# Nanobody variants against a Pithovirus DUF2493 protein

The target is a DUF2493 domain-containing protein from Pithoviruses.

Target sequence: MSRVLVCGDRNWSDRKFLEDYLDKINIDTLIQGDCSGADIMAKDYAERKKIACLSFPALWNEYGNRAGPIRNALMLEEGKPDFVVAFHDDMENSKGSKDMKNKAKKAGLPVVVASHERIYLA

Starting nanobody, numbered sequentially along its chain: EVQLVESGGGLVQPGGSLTLSCAASGFSISPYIMAWYRQAPGKKRELVAGVEVDGRTEYMDSVKGRFTISRDNAKNSVYLQMNSLRAEDTAVYYCAAATPGTFIFTYWGQGTLVTVSS

Predicted starting complex, target first:
């Protein structure tokens, strides 16, 4: 059983790809940041599969531009994931996904990039 | 019976080197993602290095340039060459195998202790 943090492209549209990947995991808890795209698809997946789901929305009114990075830190600290998966075809050009990657790697967690070209360790 | 058995740990002075070995039995490592984790007393276990099925490697930032992971599928073994060791590298080091296509580590060794002390 694994605690999986899902992040990725706010415009991720390939639900089947995401769900096929998550189906390979015996998931205890799914952690996501309540963003559009990958996050909402993962949340919907968890609800349908009756998997425990933790949501970490960014508090834009309270933190402004820092809300995203603060939320990402909380996801790691309070969510306590076993690893991170980012659904993204252009990871290097996404500030939000790179922020999560950098924080997760600093915390010693594996970061998996699930892209249509290949699935790899970042 | 599936096993991962680590060896090569020990006491070493700062700046020294060690090679850790991990021998797998009861399964082939060939289709698995292989990794080294470490856990210091009172700290969370952290990923140190990973090597994918195709040989691609990734490292935690603090060990890049100092540590090298390698796999030898013919010997069913994984290695961690650790150079320029520092006190903060002191930990129990674990070999682990992840199922293909994921980083769900299913198999774990019992660990080998590395102590870096002057």
């Amino acid at each position: 059983m694994s605690r999986v943090l899902v992040c990725g492209d706010r415009n991720w549209s390939d639900r089947k790809f995401l769900e096929d990947y998550l189906d390979k995991i015996n998931i205890d808890t799914l952690i996501q940041g309540d963003c559009s795209g990958a996050d909402i698809m993962a949340k919907d997946y968890a609800e349908r599969k009756k998997i425990a789901c933790l949501s970490f929305p960014a508090l834009w009114n309270e933190y402004g531009n820092r809300a995203g990075p603060i939320r990402n830190a909380l996801m790691l600290e309070e969510g306590k994931p076993d690893f991170v998966v980012a659904f993204h075809d252009d990871m290097e050009n996404s500030k939000g996904s790179k922020d999560m990657k950098n924080k997760a790697k600093k915390a010693g967690l594996p970061v998996v990039v699930a892209s249509h070209e290949r699935i790899y360790l970042a | 019976e599936v096993q991962l058995v680590e060896s090569g740990g020990g006491l070493v002075q700062p700046g020294g080197s060690l090679t850790l070995s991990c021998a797998a039995s009861g399964f082939s490592i060939s289709p698995y993602i292989m990794a080294w984790y470490r856990q210091a007393p009172g700290k969370k276990r952290e990923l140190v290095a990973g090597v994918e099925v195709d040989g691609r490697t990734e490292y935690m930032d603090s060990v890049k340039g100092r540590f090298t992971i390698s796999r030898d599928n013919a010997k069913n073994s994984v290695y961690l060459q650790m150079n320029s060791l520092r006190a903060e590298d002191t930990a129990v080091y674990y070999c682990a195998a992840a199922t293909p296509g994921t980083f769900i580590f299913t198999y774990w060794g019992q660990g080998t202790l590395v102590t870096v002390s002057s």

All structures and binding outcomes described here are computed predictions, and none comes from a laboratory assay.

## CDR2 and the target's C-terminal strand

The first mutant is E52V/R56N, both edits in CDR2, and it underperforms the starting design in silico by a wide margin. In that design, our first incumbent, binder Glu52 rests against target Tyr120, and both Glu52 and binder Arg56 hydrogen-bond to the backbone of target Leu121. Valine has no side-chain polar group, and asparagine has much less reach than arginine. The mutant cannot be placed on the target with confidence, so its contacts are unknown, and the blame cannot be divided between the edits.

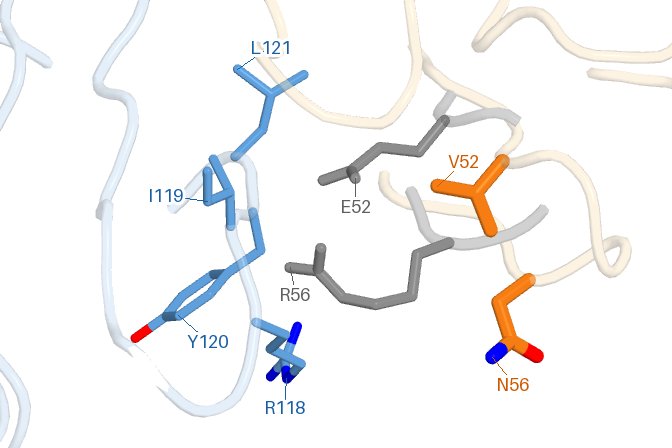
E52V/R56N beside target Arg118, Ile119, Tyr120 and Leu121, with old side chains in gray, new ones in orange and target residues in blue. The close-ups each come from a single predicted structure, whose polar contacts are dashed; only those that persist from model to model count as bonds in the text.

With R56V alone, computed binding goes down sharply. Binder Arg56 lies close to target Arg118, so removing a positive charge might seem helpful. Yet no reliable pose emerges with valine. Arginine's reach and its hydrogen bond to target Leu121 may be worth more than the repulsion costs.

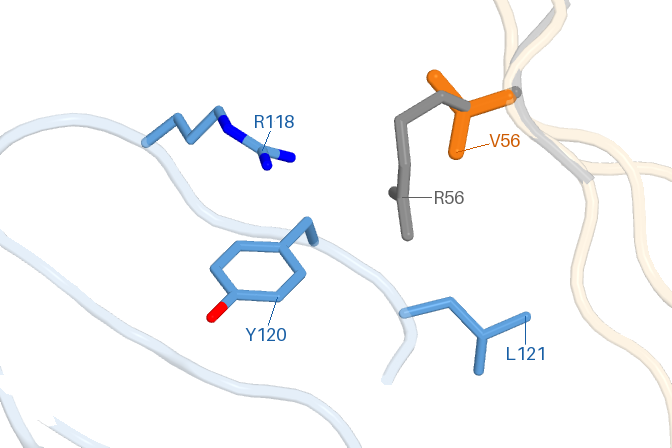
R56V laid onto the incumbent's pose, near target Arg118, Tyr120 and Leu121.

R56W puts a large aromatic residue at the same position, and the predicted effect is strongly negative. Tryptophan offers a broad surface and a hydrogen-bond donor, but lacks arginine's flexibility. The binding mode is again uncertain, which suggests that bulk cannot replace what arginine does beside target Leu121.

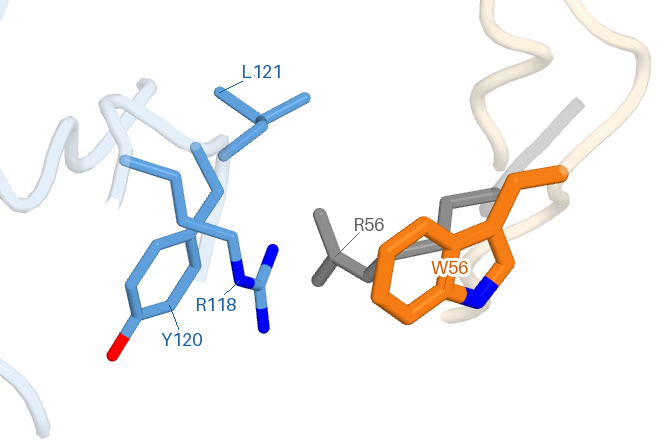
R56W with target Arg118, Tyr120 and Leu121.

E52W is computed to be highly unfavorable. A tryptophan could in principle stack on target Tyr120, but the prediction settles on no dependable complex. Glutamate both touches that ring and bonds to the backbone of target Leu121, an arrangement that a rigid indole probably cannot reproduce.

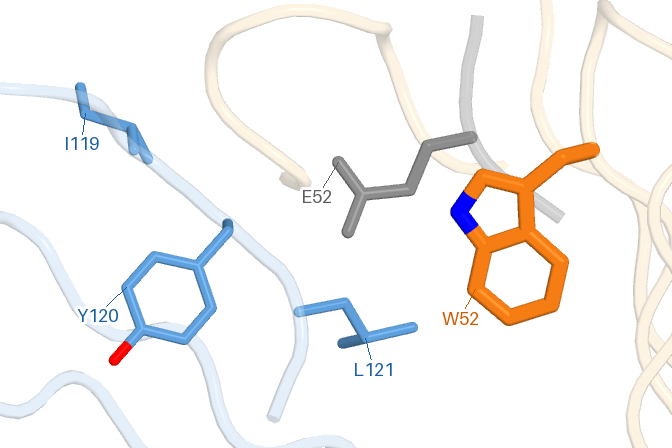
E52W with target Ile119, Tyr120 and Leu121.

## CDR3 and CDR2 across the helices and strands

G101L, in CDR3, leaves computed binding essentially unchanged, and the incumbent stays. Binder Gly101 only grazes target Tyr21 and Ile119. Leucine also brushes target Lys24 but settles firmly against none of them, so its added hydrophobic surface seems to go unused.

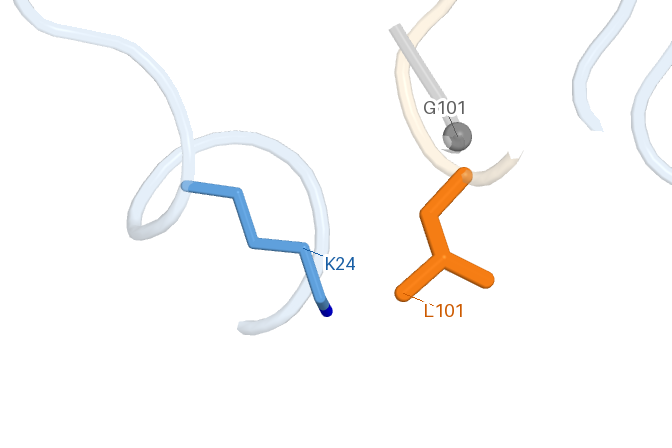
G101L beside target Lys24.

Back in CDR2, R56I underperforms badly in silico. Isoleucine removes the like charge near target Arg118, but its side chain cannot hydrogen-bond to target Leu121, and the mutant has no trustworthy pose. Together with valine and tryptophan, it suggests that hydrophobic residues of quite different sizes are poor substitutes here.

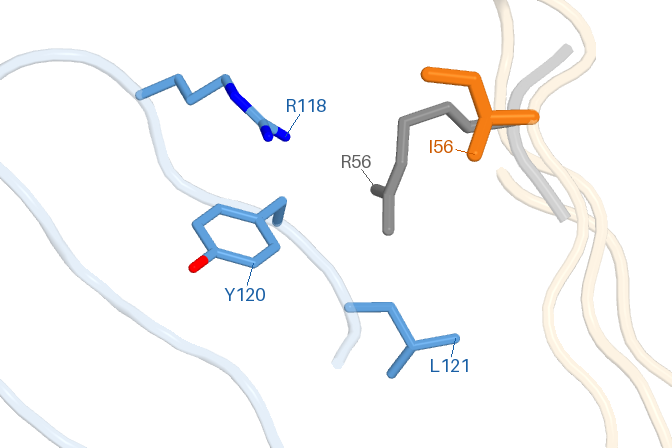
R56I with target Arg118, Tyr120 and Leu121.

E58W/F103Q changes CDR2 and CDR3 together, with a large negative predicted effect. In the incumbent, binder Glu58 forms a salt bridge with target Lys105 and lies against target Leu121 and Ala122, while binder Phe103 sits on target Val112 and Leu121. One edit removes the charge, and the other offers a polar amide to a hydrophobic patch. Either could explain why the mutant's placement is unresolved.

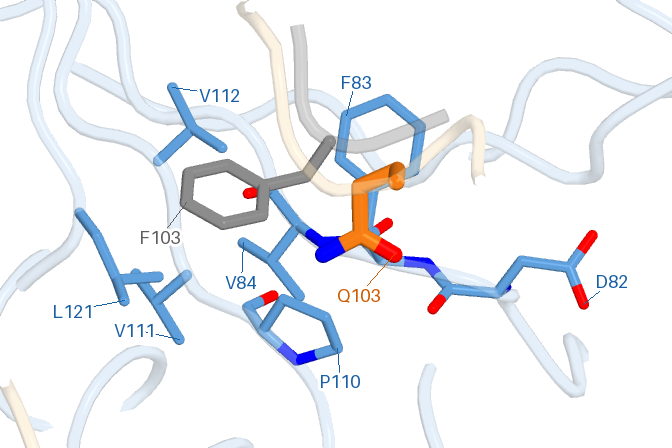
F103Q laid onto the incumbent's pose, among target residues including Phe83, Pro110, Val112 and Leu121.

For R56E/G101Y, computed binding goes down steeply. Glutamate at binder position 56 could attract target Arg118, and tyrosine at 101 could reach further toward target Tyr21 than glycine does, but no convincing complex supports either idea. The single edits at 56 make the loss of arginine the likelier cause, although this pair does not isolate it.

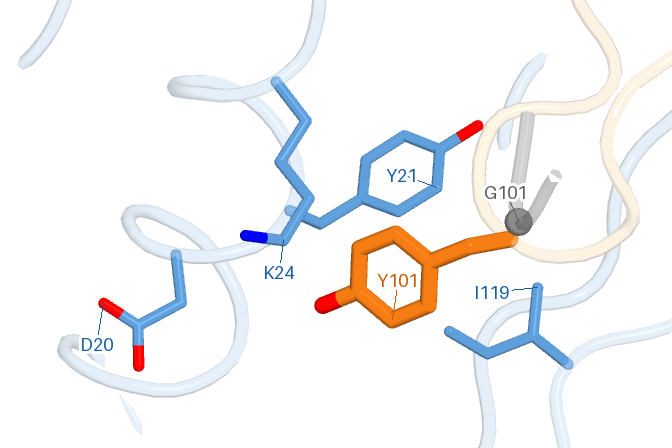
G101Y with target Asp20, Tyr21, Lys24 and Ile119.

E58F, on its own, is computed to be very unfavorable. Phenylalanine cannot keep the salt bridge with target Lys105, and the prediction is too uncertain to show whether the ring finds target Leu121 or Ala122. The position may need a polar group to face the lysine.

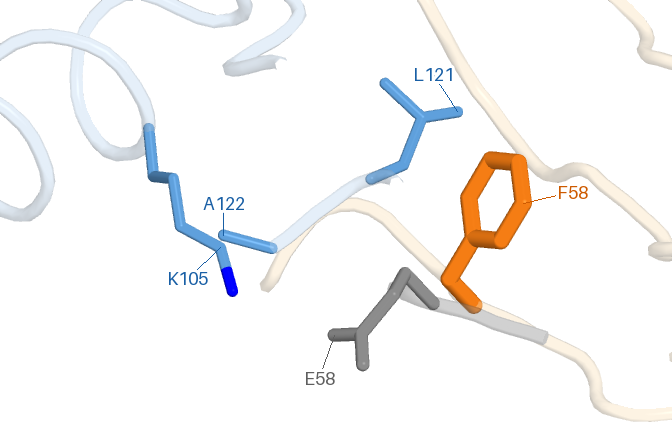
E58F with target Lys105, Leu121 and Ala122.

G101E outperforms the starting design in silico and becomes the incumbent. Where glycine skims target Tyr21 and Ile119, glutamate makes equally light contact with these and with target Lys24. Leucine has the same neighbors and brings no gain, so contacts alone do not explain the result. A loose attraction to the lysine, or a polar group better suited to the interface's edge, is possible.

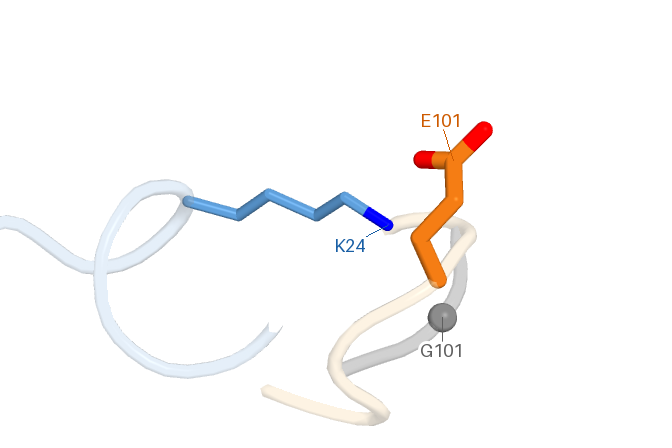
G101E beside target Lys24.

## CDR3 and the hydrophobic face of the sheet

I33V/I104V shortens an isoleucine in each of CDR1 and CDR3, and computed binding goes up greatly. Both edits are carried forward. Binder residue 33 has no lasting contact with the target in either form. Binder Ile104 touches target Phe83 in the incumbent, whereas Val104 also meets target Ile25, as Ile104 does in the starting design. Elsewhere, binder Arg56 loses its packing against target Tyr120. The smaller residue may seat CDR3 better, but an indirect effect from position 33 cannot be excluded.

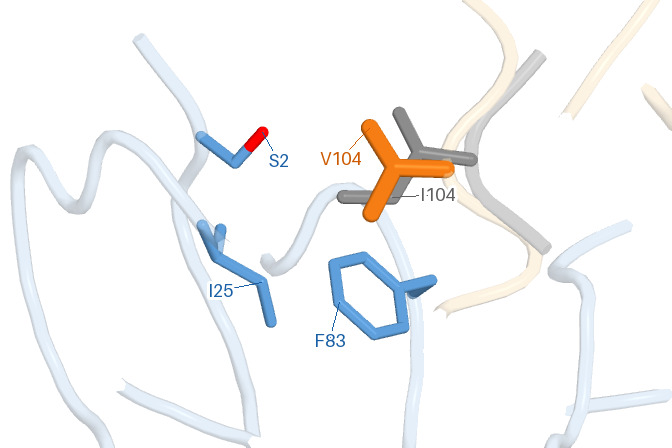
I104V with target Ser2, Ile25 and Phe83.

The predicted effect of F103I is positive, and this edit joins the incumbent. The old and new side chains both nestle among target Val112, Ile119, Tyr120 and Leu121. Since the partners are unchanged, the explanation may lie in shape: a branched aliphatic chain could fit these strands more comfortably than a flat ring.

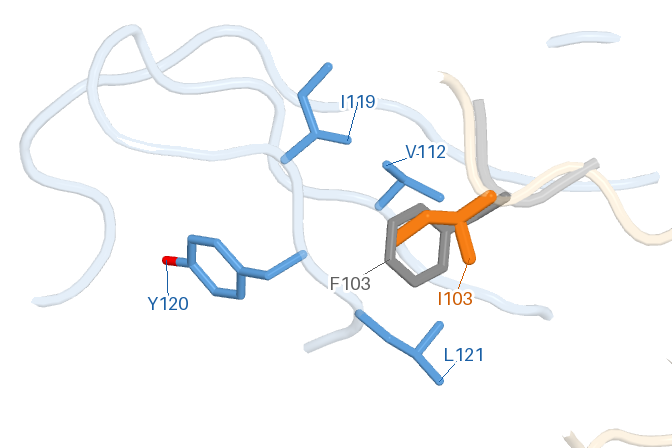
F103I with target Val112, Ile119, Tyr120 and Leu121.

## CDR2 near target Lys105 and the C-terminus

E58Y is about neutral in silico, so the incumbent keeps Glu58. Glutamate pairs with target Lys105 and touches target Ala122. Tyrosine gives up the salt bridge but lies against both residues and target Leu121, while binder Arg56 regains a hydrogen bond to Leu121 that the incumbent lacks. The salt bridge thus appears replaceable. The contrast with phenylalanine might reflect tyrosine's hydroxyl, or the edits acquired in between.

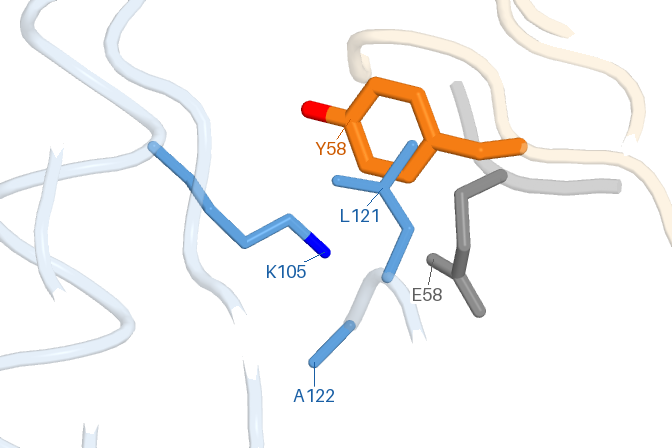
E58Y with target Lys105, Leu121 and Ala122.

G50W is computed to be unfavorable and is not kept. Binder Gly50 scarcely reaches target Leu121, whereas tryptophan presses on it and on target Ala122. Binder Met60 gains contact with target Lys105 and Gly108, and binder Phe105 with Leu121. However, binder Leu47 loses Leu121, and binder Glu52 loses both its hydrogen bond and its contact with target Tyr120. The indole appears to displace interactions more valuable than those it adds.

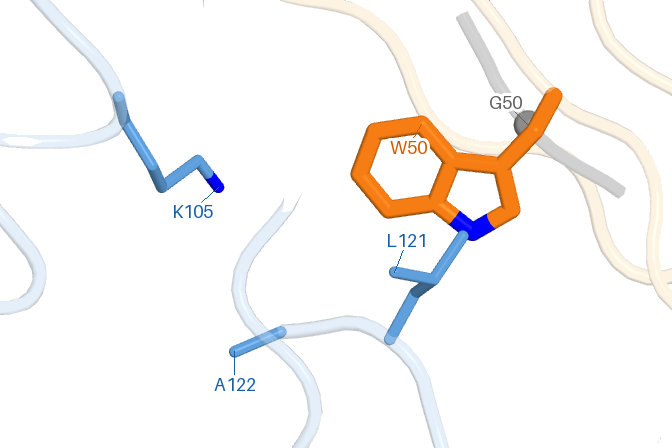
G50W with target Lys105, Leu121 and Ala122.

## CDR3 along the helix bearing target Tyr21

With T102F, computed binding goes down a long way. Binder Thr102 fits against target Tyr21, Lys24 and Ile25, and its backbone hydrogen-bonds to Tyr21. Phenylalanine retains all of this except the contact with Ile25, which binder Val104 loses too. A new contact between binder Tyr37 and target Pro110 does not compensate. The ring is probably too large to let the loop sit close to Ile25.

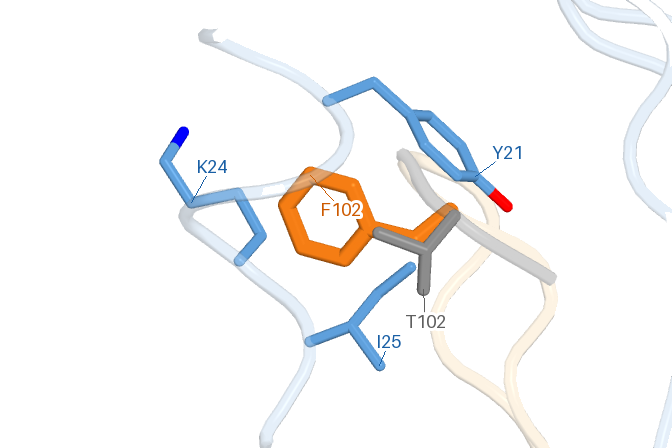
T102F with target Tyr21, Lys24 and Ile25.

Y59M/E101Y, spanning CDR2 and CDR3, makes no appreciable difference to predicted binding, and the incumbent stands. Binder Tyr59 lightly touches target Lys105, while methionine has no consistent partner. Binder Tyr101 turns glutamate's glancing contacts with target Tyr21, Lys24 and Ile119 into real packing, and binder Phe105 gains target Pro110 and Leu121. In exchange, binder Leu47 loses Leu121 and binder Thr102 loses Lys24. Gains and losses may cancel, though neither edit is isolated.

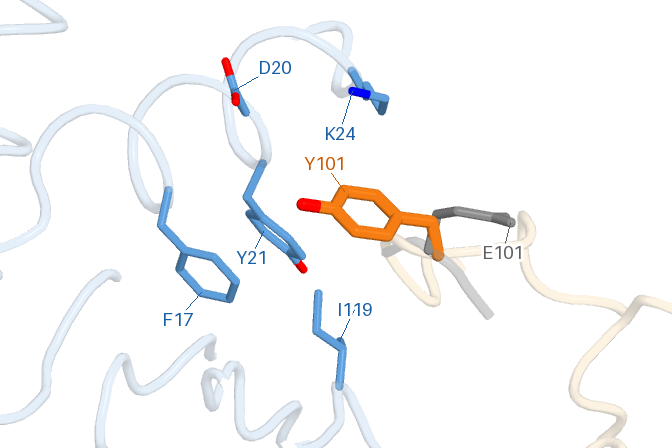
E101Y with target Phe17, Asp20, Tyr21, Lys24 and Ile119.

## The interface as a whole

The best design carries I33V/G101E/F103I/I104V. It far outperforms the start in silico, and its interface is predicted with confidence.

Final sequence: EVQLVESGGGLVQPGGSLTLSCAASGFSISPYVMAWYRQAPGKKRELVAGVEVDGRTEYMDSVKGRFTISRDNAKNSVYLQMNSLRAEDTAVYYCAAATPETIVFTYWGQGTLVTVSS

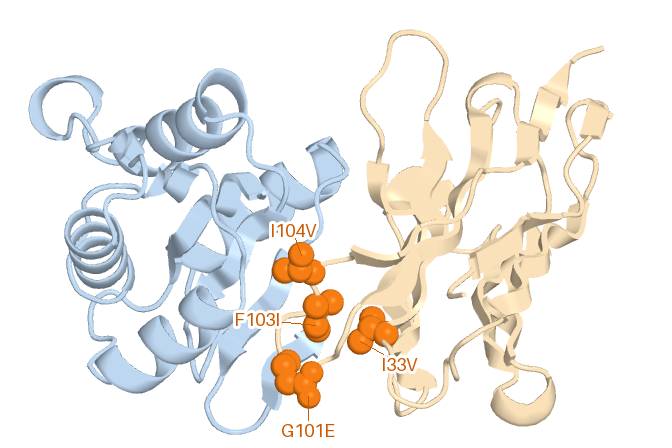
The final complex, with the target in pale blue, the binder in pale orange and side chains that differ from the start as orange spheres.

The predictions favor compact side chains in the middle of CDR3. Binder Thr102 fits beside target Tyr21, Lys24 and Ile25, binder Ile103 covers target Val112 and Ile119 through Leu121, and binder Val104 meets target Ile25 and Phe83, although its benefit is seen only together with I33V. At the more peripheral binder position 101, glutamate is preferred to glycine or leucine, and tyrosine may serve as well.

In CDR2, the predictions favor Glu52 against target Tyr120 and the Leu121 backbone. They also favor keeping binder Arg56 despite nearby target Arg118, though its hydrogen bond is absent from the final model and may not be the whole reason. Binder position 58 accepts glutamate or tyrosine opposite target Lys105. The framework contributes through Glu46 and Leu47, neither of which is varied: both contact target Gly108, with Leu47 bonding backbone to backbone and also resting on target Pro110 and Leu121.

The computed results argue against hydrophobic replacements at binder position 56, phenylalanine at 58, and large aromatic rings at 50, 52 or 102. On this target, they favor side chains that fit without disturbing their neighbors' contacts.